# Shaping a helical minibinder against an ABC transporter substrate-binding protein

The target is an Actinomycetes protein annotated as an ABC transporter substrate-binding protein, and the sequence used here may be just one domain of it.

Target sequence: MLLERWSRDYGFQTSNPITAYLSPRGLTAVTEGLAALPDANYAITGSLAAERLAPYAPPRLAMVYAHEPEVLATRLGLRPVDTNGNILISRSGYSAPLERLIEADGLRFVAPSQTAVDLLTGPGRAPAEAEALLDWMEANERAWRK

The site is mostly helical, with a nonpolar center bordered by charged side chains. A minibinder of 74 residues lays its first and third helices across it.

Starting binder: DDEEDEEEFNEWVANLLQEVRERVFEDGITDEDFFEEEMDEFKEELRPFDNENLEYRVKLVERIVRFFFREVQD

This is the structural model for those sequences.
């Protein structure tokens, strides 16, 4: 096939090692914890990133890229789990998801197109969230293309 | 509903975005007609995904790639 596999640096669900965790206090505790760690190398994607731009439904799963997932999880008080986690952390180096970061409200997010990719390949209603984000991007080009 | 179809779809998405990145960043492609030719080639490879749910998501992939192309140009 002319198309080789996507670099593991570009896809959340298919190309990077992923670890599931439980935040016992929910996703608000995750975002508050990340905001308190300005030196941590991470970028938020998925429903949390999309909610900032084009809310579709309350986020039920946090998706985060991080250089050192286990270290970040410890700093956030997360518990590793096999099932029923509410946060996925994908290990990422200095790759494209972390190179074009958007900073807002003390948090780091991936670019909107990356958010849409990660939702499109995500579980449940994440593809519908991706569609809502794409509709927003189409209507608000000045907000994301500066 | 097969997990294998989902994995194959996700791998296809990953491969497509890798190729788009290489063409935009390494070749400096700004020609929209050339980009559309690449998309048409990818669409021909989608025939194995004639599942209705995957067809919906393929349309979203196409939109994402177009936004990625424009996003990277700036």
């Amino acid at each position: 096939m002319l198309l080789e596999r996507w670099s593991r640096d570009y896809g959340f669900q298919t190309s990077n090692p992923i670890t599931a965790y439980l935040s016992p206090r929910g996703l608000t505790a995750v975002t508050e914890g990340l905001a308190a760690l300005p030196d941590a190398n991470y970028a938020i994607t998925g429903s949390l990133a999309a909610e900032r731009l084009a809310p579709y439904a309350p986020p039920r799963l946090a998706m985060v890229y991080a250089h050192e997932p286990e270290v970040l999880a410890t700093r956030l008080g997360l518990r590793p789990v096999d099932t029923n986690g509410n946060i996925l952390i994908s290990r990422s180096g200095y790759s494209a998801p972390l190179e074009r970061l958007i900073e807002a409200d003390g948090l780091r997010f991936v670019a909107p197109s990356q958010t849409a990719v990660d939702l499109l390949t995500g579980p449940g209603r994440a593809p519908a969230e991706a569609e809502a984000l794409l509709d927003w991007m189409e209507a608000n080009e000045r907000a994301w293309r500066k | 509903d097969d997990e294998e179809d989902e994995e194959e779809f996700n791998e296809w998405v990953a491969n497509l975005l890798q190729e788009v990145r290489e063409r935009v960043f390494e070749d400096g492609i700004t020609d929209e007609d050339f980009f559309e030719e690449e998309m048409d080639e990818f669409k021909e490879e989608l025939r194995p995904f004639d599942n209705e749910n995957l067809e919906y998501r393929v349309k979203l992939v196409e939109r994402i790639v177009r936004f990625f192309f424009r996003e990277v140009q700036d």

Target V117, L120 and L134 form the center, with T121 beside them, an acidic rim of E131, D135 and E138 along one side, and S113 and W144 toward one end. All structures and binding effects described here are computed estimates that no experiment has checked. Each step mutates the best design so far, called the incumbent, and is judged against it.

## Helix 3, from the nonpolar center to the acidic rim

Step 1, R21K/L60A/E71D, gives a far poorer predicted binder. In the incumbent, binder R21 lies against target Y10, binder L60 nestles among target L120, P127, E131 and L134, and binder E71 hydrogen bonds to the side chain and backbone of target S113. Aspartate keeps the charge but may be too short for those bonds. The variant cannot be placed reliably on the target, so this remains a guess.

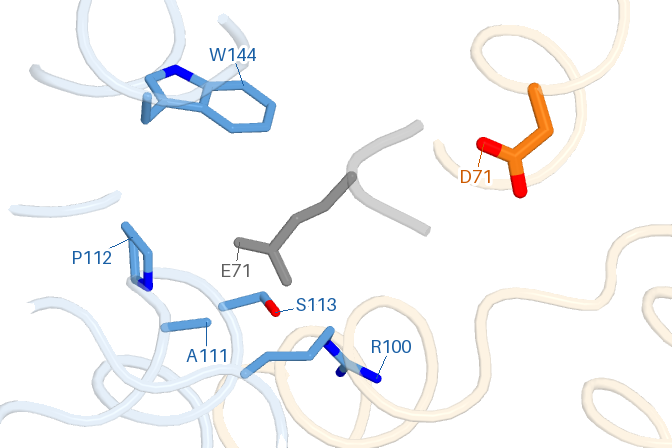
Binder E71D, laid onto the earlier pose near target R100, S113 and W144, with the old side chain gray, the new one orange and target residues blue. The close-ups each come from a single predicted structure, whose polar contacts are dashed; the text counts only contacts that most of the models share.

With L60W/E71L in step 2, predicted binding is greatly reduced. Tryptophan may be too bulky for the space between target L120 and L134, while leucine at binder position 71 cannot make the side-chain hydrogen bonds to target S113. Either could matter, and no dependable complex emerges to tell them apart.

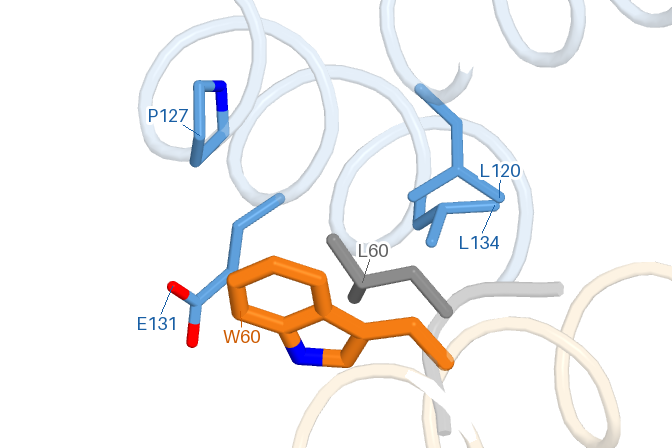
Binder L60W among target L120, P127, E131 and L134.

Step 3, R21I/R57N/E71D, is expected to hurt. It shortens binder R21, which meets target Y10, and binder R57, which rests on target L120 and P127. The new contacts are again uncertain. Every variant so far alters binder E71, which suggests that its bonds to target S113 matter, although none tests this alone.

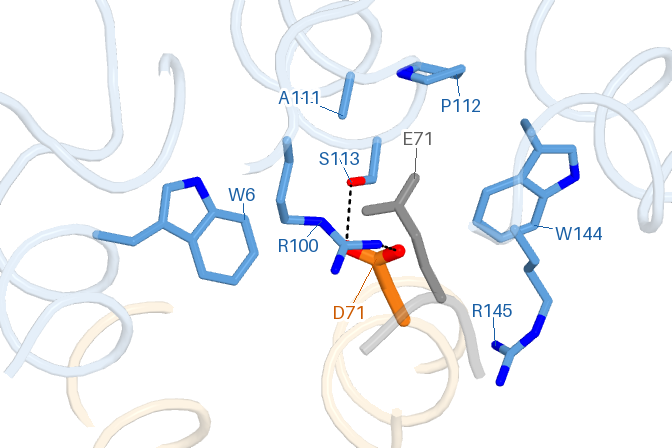
Binder E71D with target R100, P112, S113, W144 and R145.

Step 4, L60N/R70L, yields a better predicted binder, and both mutations are carried forward. Binder N60 still meets target L120 and L134 but gives up P127 and E131, and binder Y56 loses its hydrogen bond to target E131. Binder R70 only grazes target E141 and R145, whereas the new leucine settles against target W144 and R145. Covering a tryptophan while removing a positive charge near an arginine plausibly pays for the losses, but the two mutations are not tested separately.

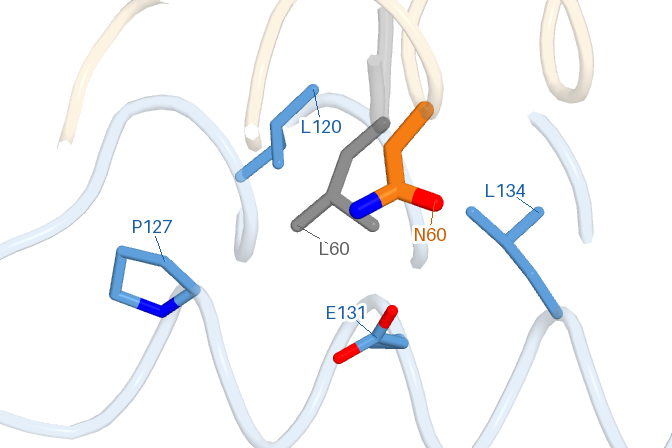
Binder L60N beside target L120, P127, E131 and L134.

In step 5, F25M/V61P/R63K is predicted to be very harmful. Binder F25 and V61 only brush target E99 and L120, respectively, but binder R63 forms salt bridges with target D135 and E138 and a hydrogen bond to the backbone of target L134. Lysine may not span that network, and proline is likely to disrupt helix 3. The model offers no trustworthy arrangement in which to check either idea.

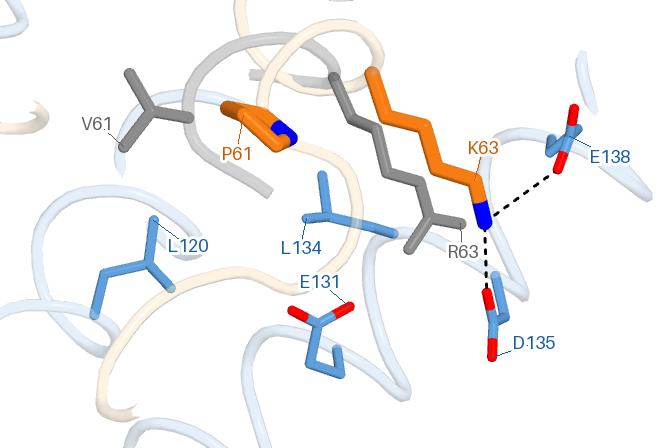
Binder R63K and V61P facing target L120, L134, D135 and E138.

N10T/A14D/R63L, step 6, is much less likely to bind, by the model. Binder N10 and A14 lie against target T121 and T14, respectively, and the variant's placement is unresolved. Leucine at binder position 63 cannot form salt bridges with the acidic rim, and aspartate at 14 may force a charge into a close contact.

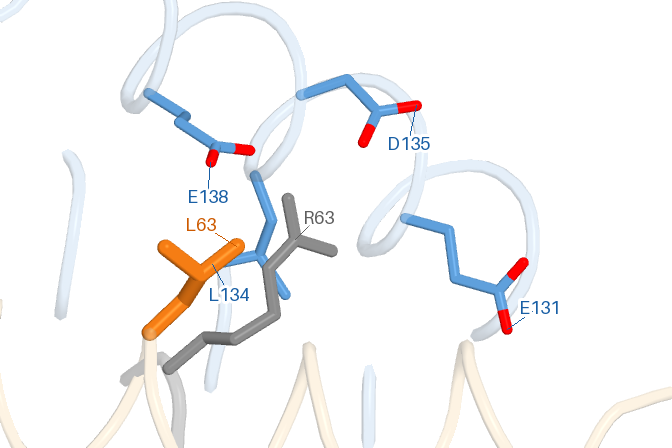
Binder R63L opposite target E131, L134, D135 and E138.

## Around target V117, L120 and T121

Step 7 tries R57Y/D74S, and predicted binding is sharply reduced. Binder Y57 meets target L120 and P127 just as the arginine does, and binder S74 lies against target R145 and K146, where the aspartate only skims K146. The binder shifts, regaining the hydrogen bond from its Y56 to target E131 but parting its R21 from target Y10. These contacts do not explain so large a drop.

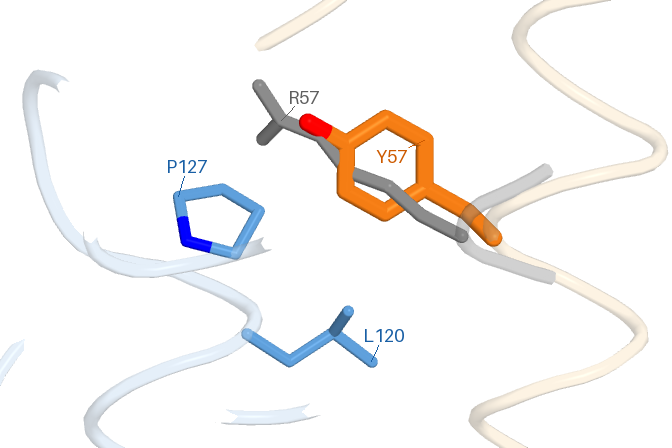
Binder R57Y next to target L120 and P127.

Step 8, N10A/R57Y/V72A, is expected to help and becomes the incumbent. Binder A10 keeps the contact with target T121, and binder Y57 holds target L120 but not P127. Binder A72 replaces valine's side-on contact with target R100 with a backbone hydrogen bond. As the binder moves, its A14 reaches target T121, its W12 meets target W6, and its R21 leaves target Y10 to bond with the backbone of target A96.

The smaller side chains may let the helices seat differently. Since R57Y appears in both this step and the last, the opposite outcomes probably depend on its companions.

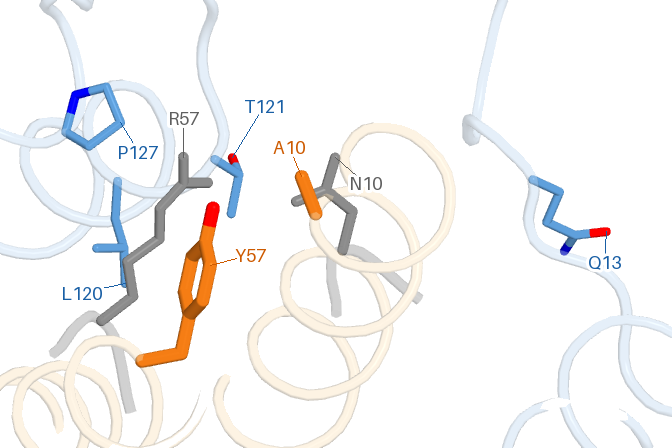
Binder N10A and R57Y with target Q13, L120, T121 and P127.

Step 9 brings W12Y/L17V, and predicted binding is improved, so both are kept. Binder Y12 lets go of target W6, while binder V17 preserves leucine's contact with target V117. Elsewhere, target E131 trades a salt bridge with binder K59 for a hydrogen bond with binder Y56, and binder D74 loses close packing with target R145. Less bulk on helix 1 may allow a better overall fit, though the contacts single out neither mutation.

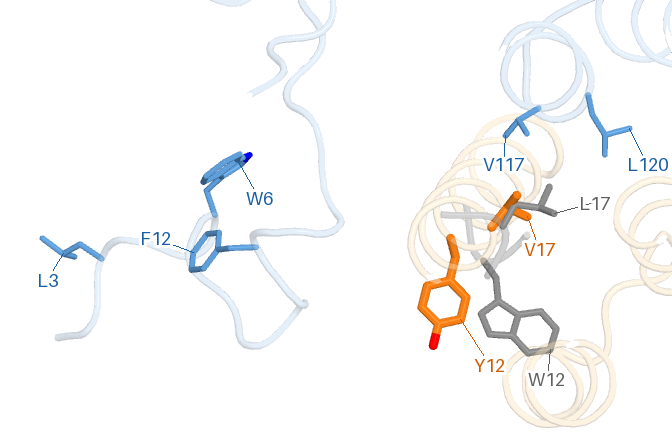
Binder L17V and W12Y near target W6, F12, V117 and L120.

## The aromatic side chains of helix 3

D5E/Y56R, in step 10, makes a poorer predicted binder. Binder position 5 has no lasting contact in either form. Binder Y56 lies across target L120, P127 and E131, hydrogen bonding to E131 and the P127 backbone, and arginine replaces all this with a salt bridge to target E131. Helix 1 gains some contacts, but binder L70 leaves target W144. An exposed charge pair seems a poor substitute for a ring that both covers surface and forms hydrogen bonds.

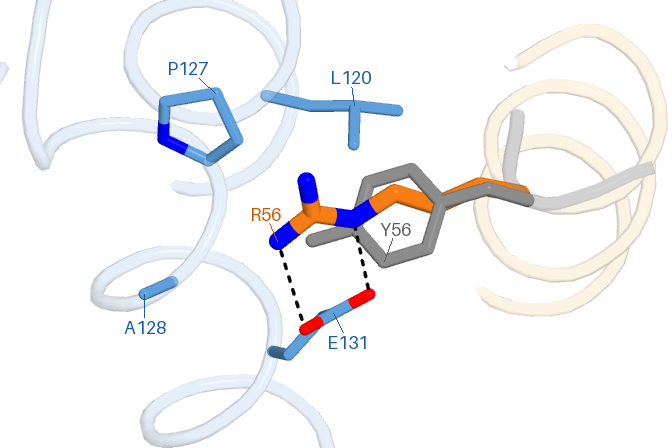
Binder Y56R beside target L120, P127, A128 and E131.

Step 11, V61A/F67A/D74S, is expected to hurt badly. Binder F67 fills a hollow formed by target L134, M137, E138 and W144, which alanine scarcely reaches. Binder position 61 stays marginal to target L120. Binder S74 exchanges a salt bridge with target R145 for a backbone hydrogen bond to target R100, while binder A72 loses its own bond to that residue. Lost nonpolar surface and lost charge pairing could both contribute.

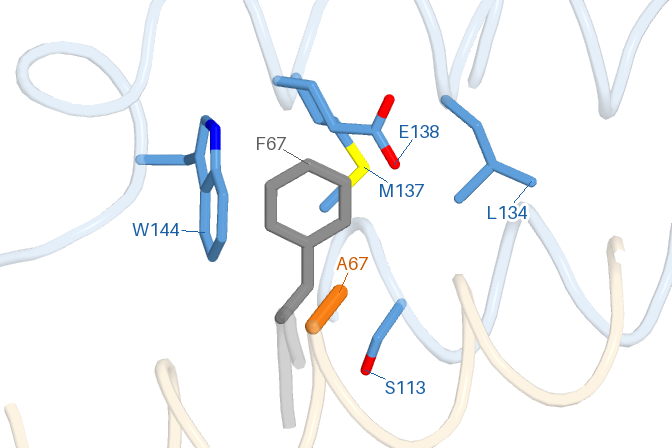
Binder F67A among target S113, L134, M137, E138 and W144.

## Helix 1 and its partners across the interface

After Y12V/A14G/E41I in step 12, predicted binding is essentially unchanged, and the incumbent stays. Binder position 12 remains free of the target, binder G14 loosens the contact with target T121, and binder I41 just reaches target R5. That arginine gains a salt bridge with binder E19 but also nears the positive binder R23, while binder I64 loses target L120. The gains and losses may simply cancel.

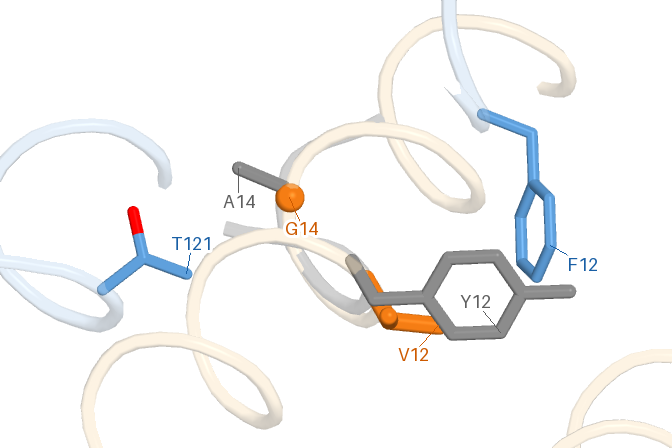
Binder A14G and Y12V with target F12 and T121.

Step 13, E6I/E7A, is predicted to be harmful. Neither binder glutamate has a stable target contact, and afterward only binder A7 comes within reach, grazing target W6 and D9. Farther off, target E131 swaps its hydrogen bond with binder Y56 for a salt bridge with binder K59. The local contacts offer no clear cause, so the effect may be indirect.

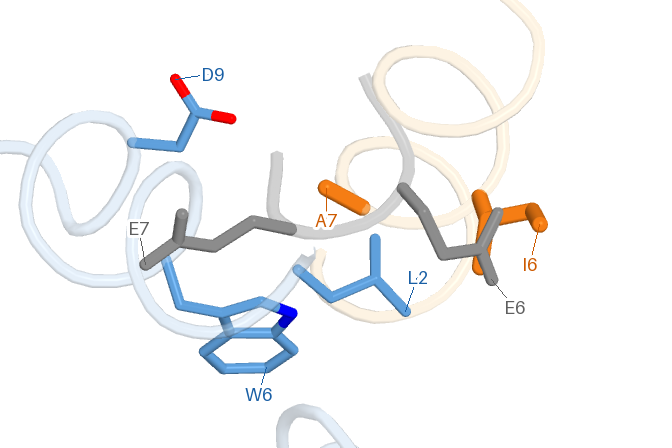
Binder E7A and E6I near target L2, W6 and D9.

Step 14, Y56R/F67A/Q73N, gives a much poorer predicted binder. Binder R56 again keeps only a salt bridge to target E131, binder A67 largely vacates the hollow by target W144, and binder position 73 stays out of contact. Helix 1 loosens too, losing contacts with target T121, P97 and E99. The result agrees with step 10 on the value of binder Y56, without showing how much F67A adds.

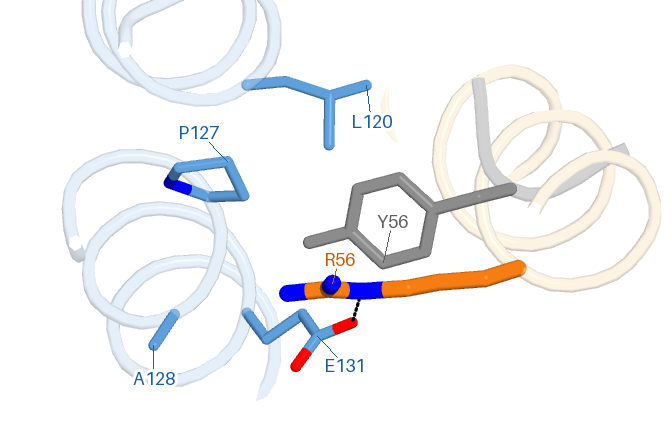
Binder Y56R with target L120, P127, A128 and E131.

Step 15 introduces E11R/V13A/N51S, which the model finds far less likely to bind. Binder R11 gains contacts with target W6 and T14, but binder A13 no longer reaches target T121, and binder loop position 51 remains uninvolved. The hydrogen bond from binder Y56 to target E131 also disappears, as does the contact of binder F68 with target V117. Valine's bulk at 13 may help set how both helices lie, or the new arginine may disturb them.

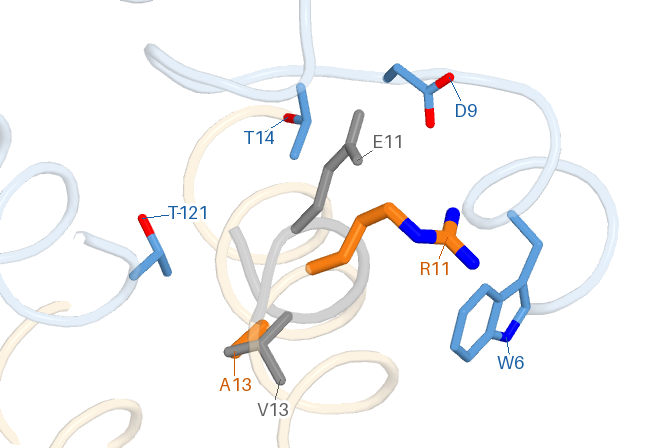
Binder E11R and V13A facing target W6, D9, T14 and T121.

E41I/F67A, step 16, is predicted to be harmless but no real gain, and is not kept. Binder I41 stays clear of the target. Binder A67 retains target W144 while losing L134, M137 and E138, and binder N60 also loses target L134. The phenylalanine thus looks more dispensable than its contacts suggest. The large losses in steps 11 and 14 probably owe more to the accompanying mutations, or to their combination with F67A.

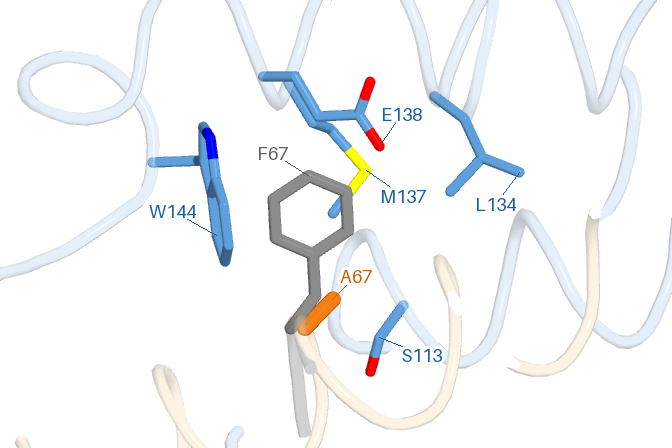
Binder F67A opposite target S113, L134, M137, E138 and W144.

In step 17, A10N/N15E leaves predicted binding greatly reduced. The restored binder N10 still touches target T121, while binder E15 loses a faint contact with target T14 and S15. The binder shifts, separating its A14 from target T121, its Q18 from target P97 and its R21 from the backbone of target E99. Together with step 8, this suggests that alanine at 10 helps helix 1 seat closely, although the new charge at 15 may also matter.

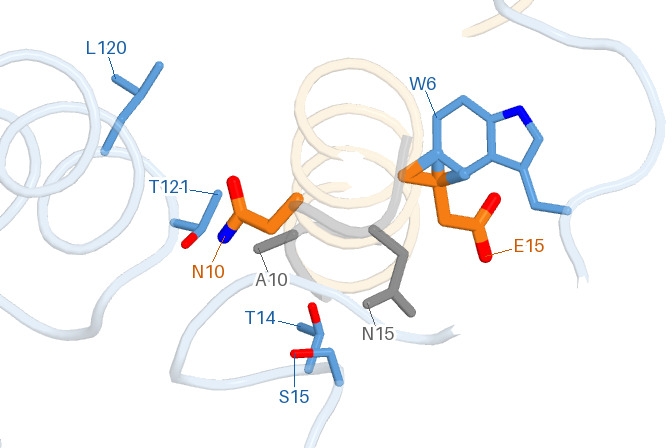
Binder N15E and A10N near target T14, S15, L120 and T121.

Step 18, L16V/E26V, is expected to hurt. Neither original binder residue engages the target consistently, and the new V26 only brushes target E99. Despite some gains elsewhere, binder Y56 and A72 lose their hydrogen bonds to target E131 and R100, and binder L70 leaves target W144. Valine is a relatively weak helix former and might perturb helix 1, but the direct contacts do not account for the result.

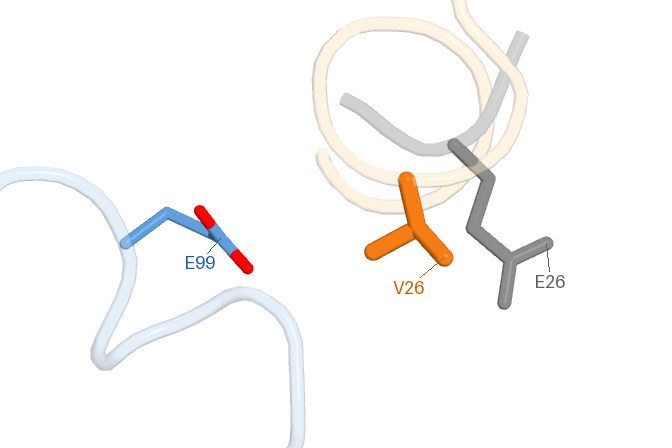
Binder E26V beside target E99.

## The interface as a whole

The best design is the incumbent from step 9, which carries N10A/W12Y/L17V/R57Y/L60N/R70L/V72A and is a far better predicted binder than the start.

Final binder: DDEEDEEEFAEYVANLVQEVRERVFEDGITDEDFFEEEMDEFKEELRPFDNENLEYYVKNVERIVRFFFLEAQD

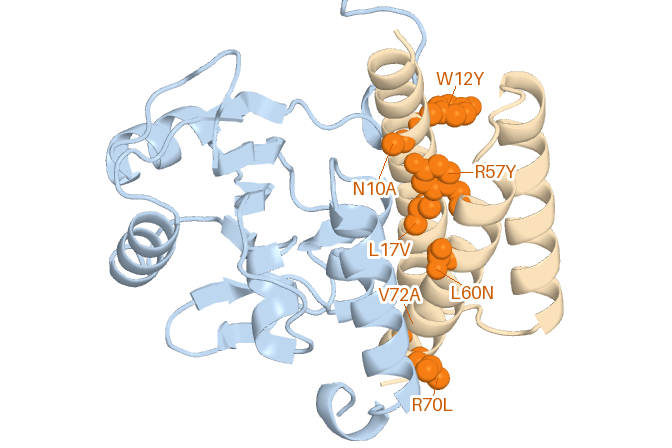
The final complex, with the target pale blue, the binder pale orange and the side chains that differ from the start as orange spheres.

The predictions favor a binder that covers the nonpolar center with I64, Y57, F68 and V17, and presents compact side chains to target T121: alanine at 10 and 14, with valine at 13. Leucine at binder position 70 suits target W144. Binder F67 fills the neighboring hollow, though alanine is tolerated there in one combination.

Around this core, the predictions favor polar groups with the reach to meet specific partners. Binder Y56 and N60 hydrogen bond to target E131, binder R63 pairs with target D135 and E138, binder E71 bonds to target S113, and binder D74 pairs with target R145. Binder R21 ties helix 1 to target S113, Q114 and the backbone of A96 and E99.

Because the mutations come in groups, the warnings are inferences. The predictions argue against shortening binder E71 or V13, replacing R63 or D74, trading Y56 for arginine, and putting tryptophan at 60 or proline within helix 3. They favor small residues where the helices approach closely, nonpolar cover over the center, and an intact set of hydrogen bonds and salt bridges at the rim.